Student: The target is a DUF4926 domain-containing protein from an Acidobacteriota bacterium.

Target sequence: MEIPSKVSIFNKTLEMKGKPGMLIAVNDTGGYYEVVMEVQQRNHTVLFPIGETVVIFNEAVPTIAADFEVER

Starting minibinder: QELRPYDLDDPRDARRFRRRLRAAGYEGVGVRVEAYDDYNDVPLYDERTGRLLLAVRIPKGAPVAEALAFLLLIAVLFRARQ

Structure prediction before any mutation:
């Protein structure tokens, strides 16, 4: 397991179903994952509770090129 | 200025922010600001259980408006959850 690493975030309470992010730290003492997420072309550092968050290391390339509703 | 509608260190602004989240579908969500040397954390809590939902970490000197916009976007996504 490497950090930083691209991940998919699942959290049922927050209704996150595979949200892409960059896992940059795991804080076991604080009980959270530190994840950088891009929203509206800006990065935010988000802390997710470990016991309620599933982190999947993403080996597939995420498709994030949909800038328009028009097809390519 | 108008570019920074909320100061989360001000309890009145934290209450306004909480009300906005509740209106967007975050009923029962508490918000706090936790200050540290290099950043402020803005945790959101489930008020019934006291459990952390998530927090946003804002570096000192960074605009708070971007963090608020992100949290409001999350609230909109919860509103659309049905």
């Amino acid at each position: 397991m490497e950090i930083p690493s691209k991940v998919s975030i699942f959290n049922k309470t927050l209704e996150m179903k595979g949200k892409p992010g960059m896992l940059i730290a795991v804080n076991d003492t604080g009980g959270y994952y530190e994840v950088v997420m891009e929203v509206q072309q800006r990065n935010h550092t988000v802390l997710f509770p470990i016991g309620e968050t599933v982190v999947i290391f993403n080996e597939a390339v995420p498709t994030i090129a949909a800038d328009f509703e028009v097809e390519r | 200025q108008e570019l920074r509608p909320y100061d989360l260190d001000d309890p009145r602004d934290a209450r306004r922010f909480r009300r906005r989240l509740r209106a967007a579908g975050y009923e029962g969500v508490g918000v706090r600001v936790e200050a540290y040397d290099d950043y402020n954390d803005v945790p959101l809590y489930d008020e019934r259980t006291g459990r952390l939902l998530l927090a946003v970490r804002i570096p000192k000197g960074a605009p708070v408006a971007e963090a608020l916009a992100f949290l409001l976007l999350i609230a909109v996504l919860f509103r659309a959850r049905q």

Tutor: Every structure and outcome here reflects a computed view of the interface, with nothing measured at the bench.

Student: What does F70T do to the binder?

Tutor: Predicted affinity increases, making this variant the current lead. In helix 2, Phe70 lies against the target's Val39, His44 and Val46; the smaller Thr70 touches His44 and hydrogen-bonds to it. The binder shifts, bringing its Leu73 to target Gln40 and its Phe78 to target Met16 and Lys19, while its Arg81 loses a salt bridge to target Glu15. Both the hydrogen bond and the repositioning may contribute.

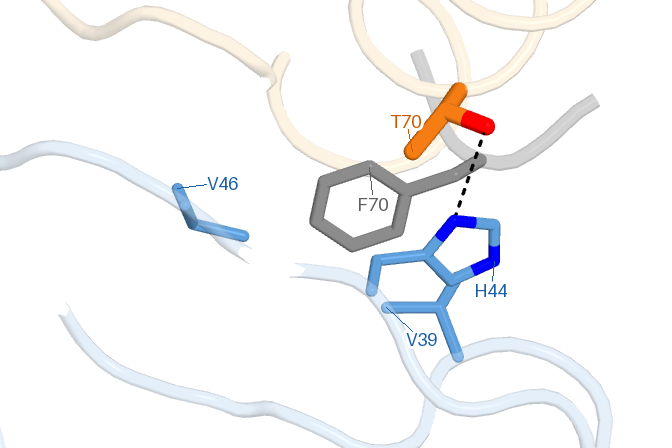
F70T, with the old side chain gray, the new one orange, and target Val39, His44 and Val46 blue. Each close-up shows one of several predicted models, with close polar atoms joined by dashes; the text follows the consensus of the predictions, so the two can differ.

Student: What about L53V+V56S in strand 3?

Tutor: It is far inferior by the score, with no reliable placement on the target. Beforehand, Leu53 only grazes target Leu14 and Pro49, and Val56 grazes target Thr45. Such light contacts explain little, though serine might destabilize the strand.

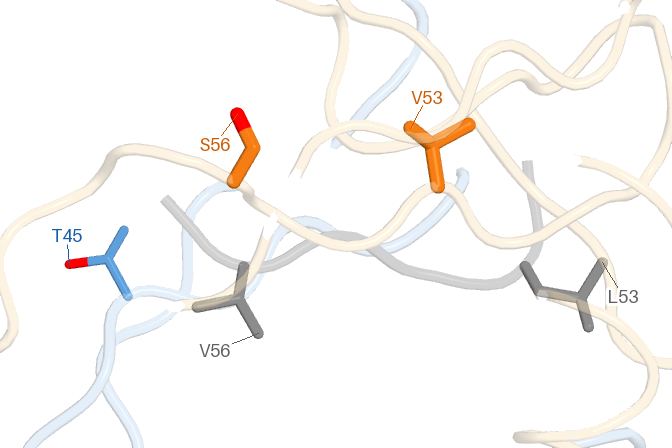
L53V+V56S overlaid on the earlier pose, beside target Thr45.

Student: And L52F+L73S?

Tutor: Predicted affinity decreases. Loop position 52 rests on target Pro49 either way. In helix 2, Ser73 trades leucine's packing against target Val39 and Gln40 for a hydrogen bond to Gln40. Binder Phe78 also leaves target Lys19 and gains Leu14. Neither swap can be blamed alone.

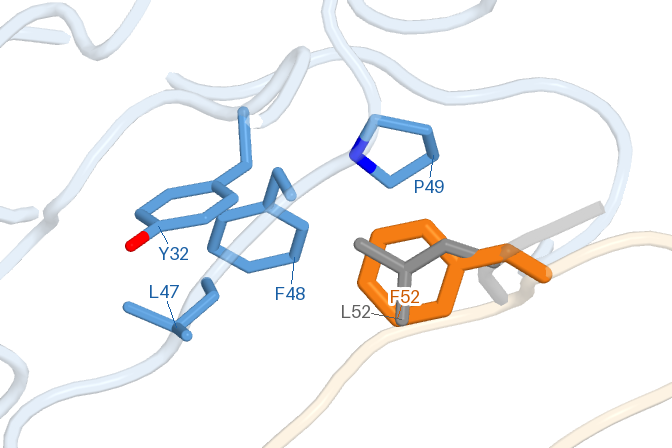
L52F with target Tyr32, Leu47, Phe48 and Pro49.

Student: How does L54I fare?

Tutor: It roughly ties with the current lead, which stays. Leu54 in strand 3 touches target Leu14, and isoleucine reaches Val46 and Phe48 too. The extra hydrophobic contact brings no evident benefit.

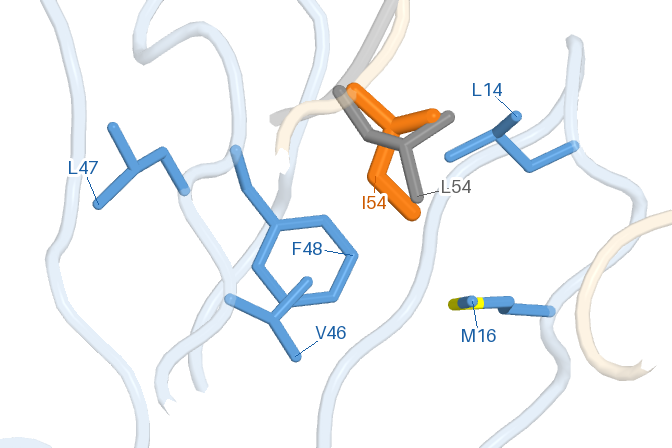
L54I among target Leu14, Met16, Val46, Leu47 and Phe48.

Student: What happens with E2R+L54T?

Tutor: Predicted affinity holds steady, and neither swap is kept. Loop position 2 has no lasting target contact with either charge. Thr54 still touches target Leu14 and adds a hydrogen bond to the backbone of Leu47, perhaps offsetting its smaller nonpolar surface.

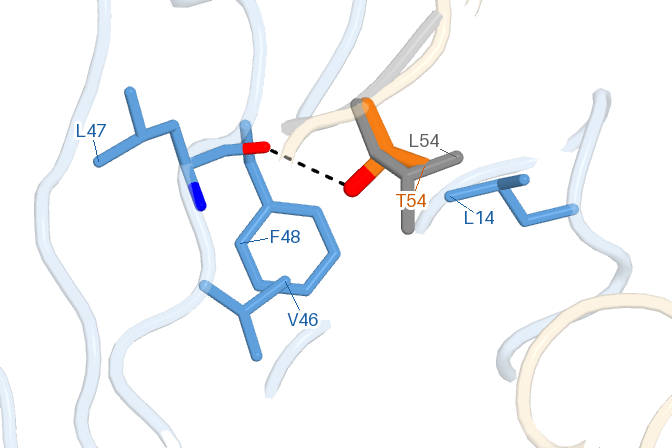
L54T with target Leu14, Val46, Leu47 and Phe48.

Student: And L68I+T70F, both in helix 2?

Tutor: Predicted affinity decreases sharply. Neither residue at 68 steadily engages the target. Phe70 again covers target Val39, His44 and Val46, and the pose shifts: binder Leu73 loses target Gln40, and binder Phe78 loses target Met16 and Lys19. This mirrors F70T, making position 70 the likely cause, although Ile68 may contribute.

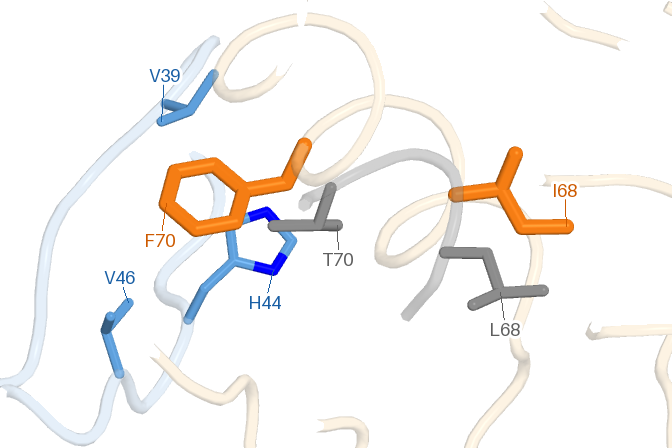
L68I+T70F with target Val39, His44 and Val46.

Student: What does the charge reversal R81E do?

Tutor: The variant is level by the score and isn't adopted. In the current lead, loop residue Arg81 has no consistent partner, whereas Glu81 forms a salt bridge with target Lys19. Competition from water may leave that pairing worth little.

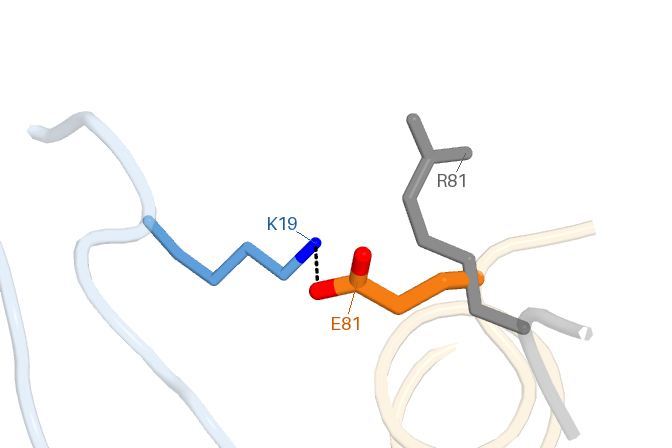
R81E beside target Lys19.

Student: And P5I?

Tutor: Predicted affinity is essentially unchanged, so Pro5 stays. Neither residue at this loop position keeps contact with the target.

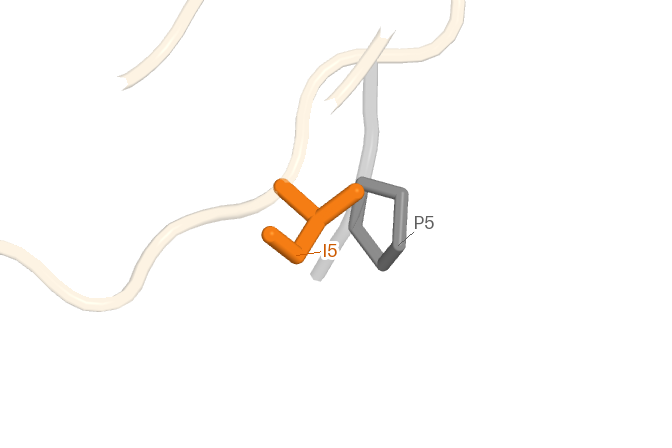
P5I with the old binder overlaid on the new pose and no target residue nearby.

Student: What about F78E in helix 2?

Tutor: That is far inferior by the score, and no dependable pose emerges. Phe78 lies against target Met16 and Lys19. Glutamate could in principle pair with the lysine, but it probably cannot replace a ring's packing against methionine and lysine's hydrocarbon stem.

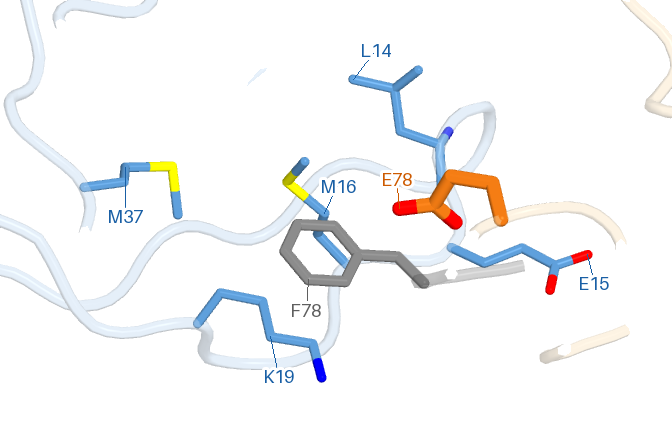
F78E overlaid on the earlier pose, with target Leu14, Glu15, Met16, Lys19 and Met37.

Student: How does L53D turn out?

Tutor: Predicted affinity decreases. Leucine's light touch on target Leu14 and Pro49 gives way to a negative charge near target Glu52, so repulsion is a plausible cause.

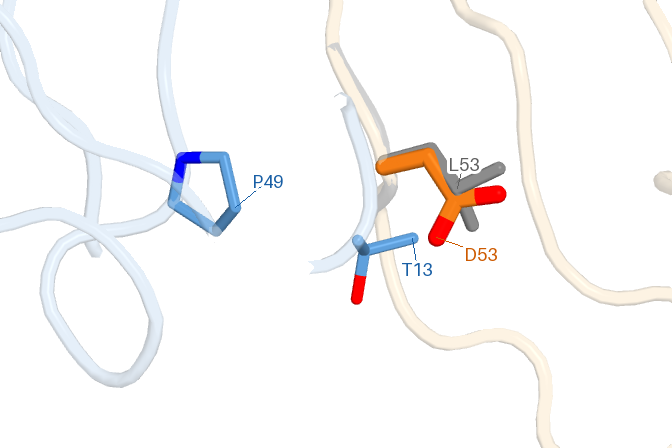
L53D with target Thr13 and Pro49.

Student: And L53V+L73A?

Tutor: This variant is superior by the score and becomes the current lead, retaining Thr70. Val53 brushes target Thr13, Leu14 and Pro49, while Ala73 only skims target Val39 and Gln40, where leucine packed. Meanwhile, binder Thr70 gains target Val39 and binder Ile74 gains target Met16. Less bulk may let helix 2 settle more snugly, though neither swap is isolated. Tolerance of Val53 here also casts suspicion on Ser56 in the earlier pair.

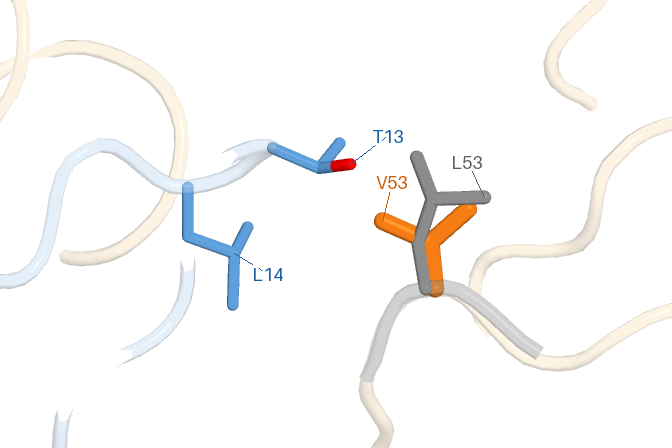
L53V beside target Thr13 and Leu14.

Student: What comes of A55V+I74V?

Tutor: A large decrease in predicted affinity, with the binder's placement left uncertain. Ala55 in strand 3 sits against target Leu47 and shares a backbone hydrogen bond with it. Ile74 in helix 2 contacts target Met16, Val39 and Val46. Valine might crowd the strand pairing at 55, underfill the hydrophobic patch at 74, or both.

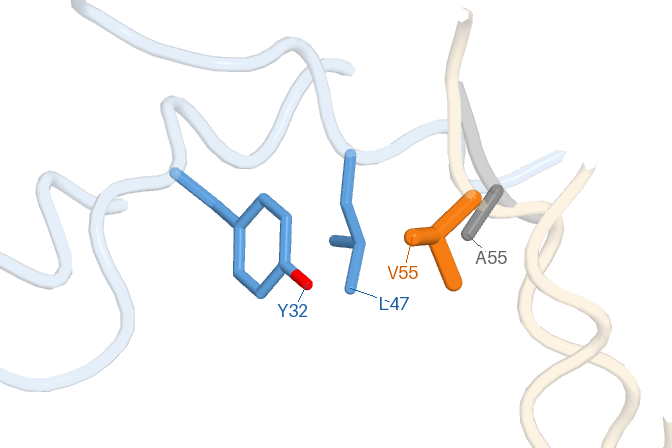
A55V with target Tyr32 and Leu47.

Student: And V53P+F78R?

Tutor: By the score it is far inferior. The binder docks differently: Pro53 grazes target Phe57, and Arg78 hydrogen-bonds to target Asn58, replacing the ring's contacts with Met16 and Lys19. Proline may distort strand 3, and arginine may suit the nonpolar patch poorly, but their effects can't be separated.

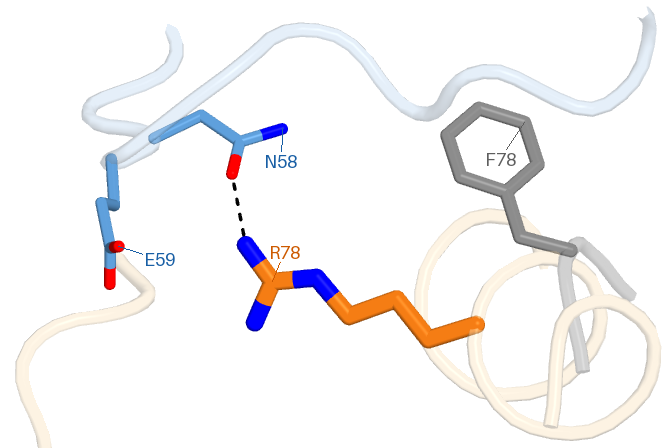
F78R with the old binder overlaid on the new pose, near target Asn58 and Glu59.

Student: What does P11A in helix 1 change?

Tutor: Predicted affinity stays about the same, and the swap is dropped. Neither residue has a steady target partner. Binder Glu66 loses its salt bridge to target Arg42 at no apparent cost.

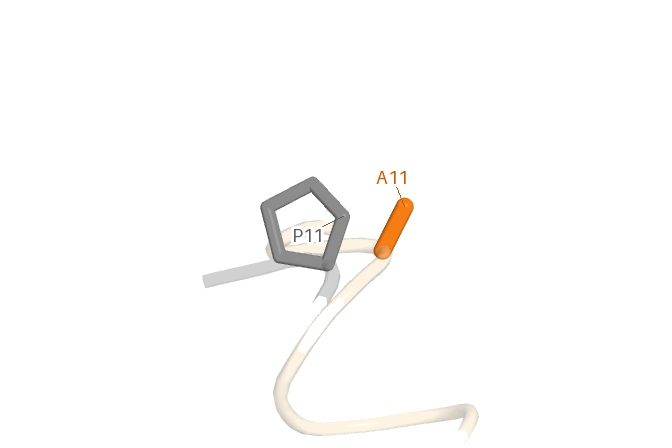
P11A, with no target residue close enough to draw.

Student: How about P5I on this current lead?

Tutor: It again ties by the score and isn't kept. Position 5 still makes no stable contact, and the same Glu66 salt bridge disappears.

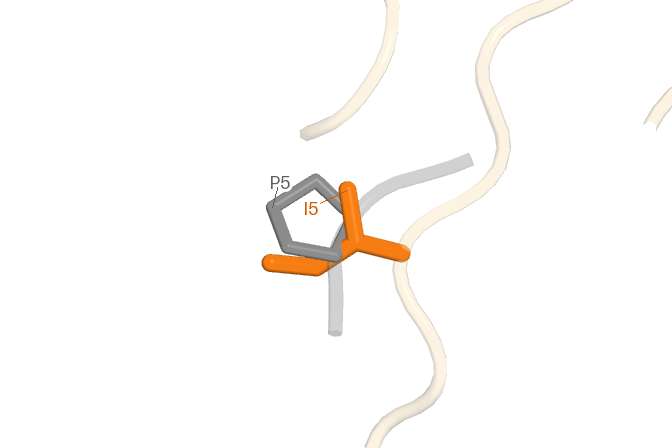
P5I, with no target residue in range.

Student: And L54V?

Tutor: Predicted affinity hardly moves, so Leu54 remains. Valine keeps target Leu14 and adds Phe48, while binder Thr70 loses its hydrogen bond to target His44 and binder Ile74 loses target Met16. The gains and losses may cancel.

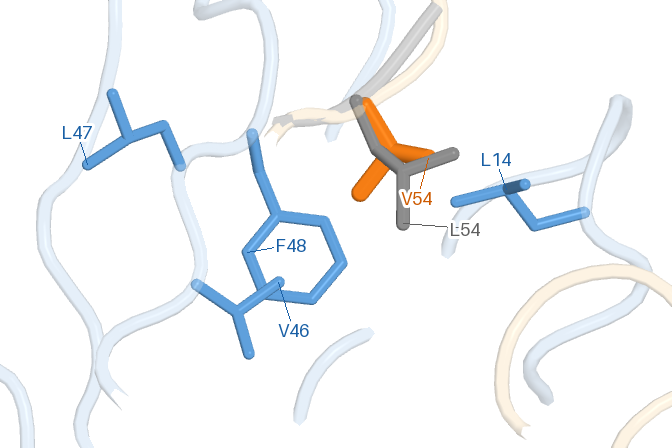
L54V with target Leu14, Val46, Leu47 and Phe48.

Student: Which design comes out best overall?

Tutor: The one carrying L53V+F70T+L73A, which is far superior to the start by the score and has a confidently predicted interface.

Final sequence: QELRPYDLDDPRDARRFRRRLRAAGYEGVGVRVEAYDDYNDVPLYDERTGRLVLAVRIPKGAPVAEALATLLAIAVLFRARQ

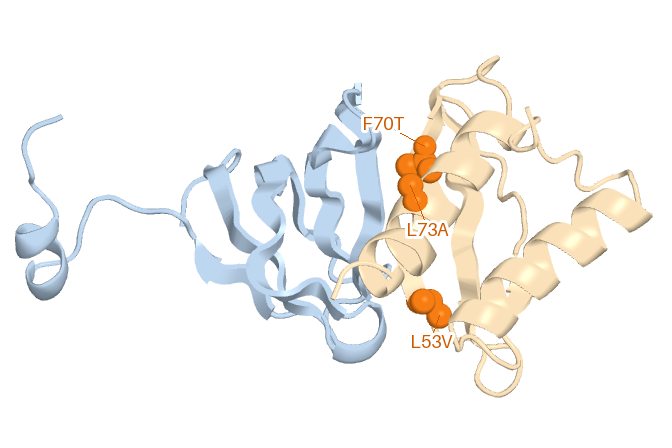
The final complex, with the target pale blue, the binder pale orange and the L53V+F70T+L73A side chains as orange spheres.

Student: So what does this target want from a binder?

Tutor: The predictions favor a paired strand beside a close-fitting helix. On the strand, binder Ala55 and Arg57 make backbone hydrogen bonds to target Leu47 and Thr45. Arg57, never varied, also hydrogen-bonds to target Tyr32 and forms a salt bridge with Glu34. Binder position 54 accepts leucine, isoleucine, valine or threonine against target Leu14.

On the helix, they favor threonine at 70 facing target His44, hydrophobic Ile74 over target Met16, Val39 and Val46, and Phe78 against target Met16 and Lys19. Small Ala73 is favored together with Val53.

They disfavor phenylalanine at binder position 70, charge at 78 and aspartate at 53. Ser56, Pro53, Phe52 with Ser73, and Val55 with Val74 are also suspect, though seen only in paired swaps. An extra peripheral salt bridge does little for predicted affinity.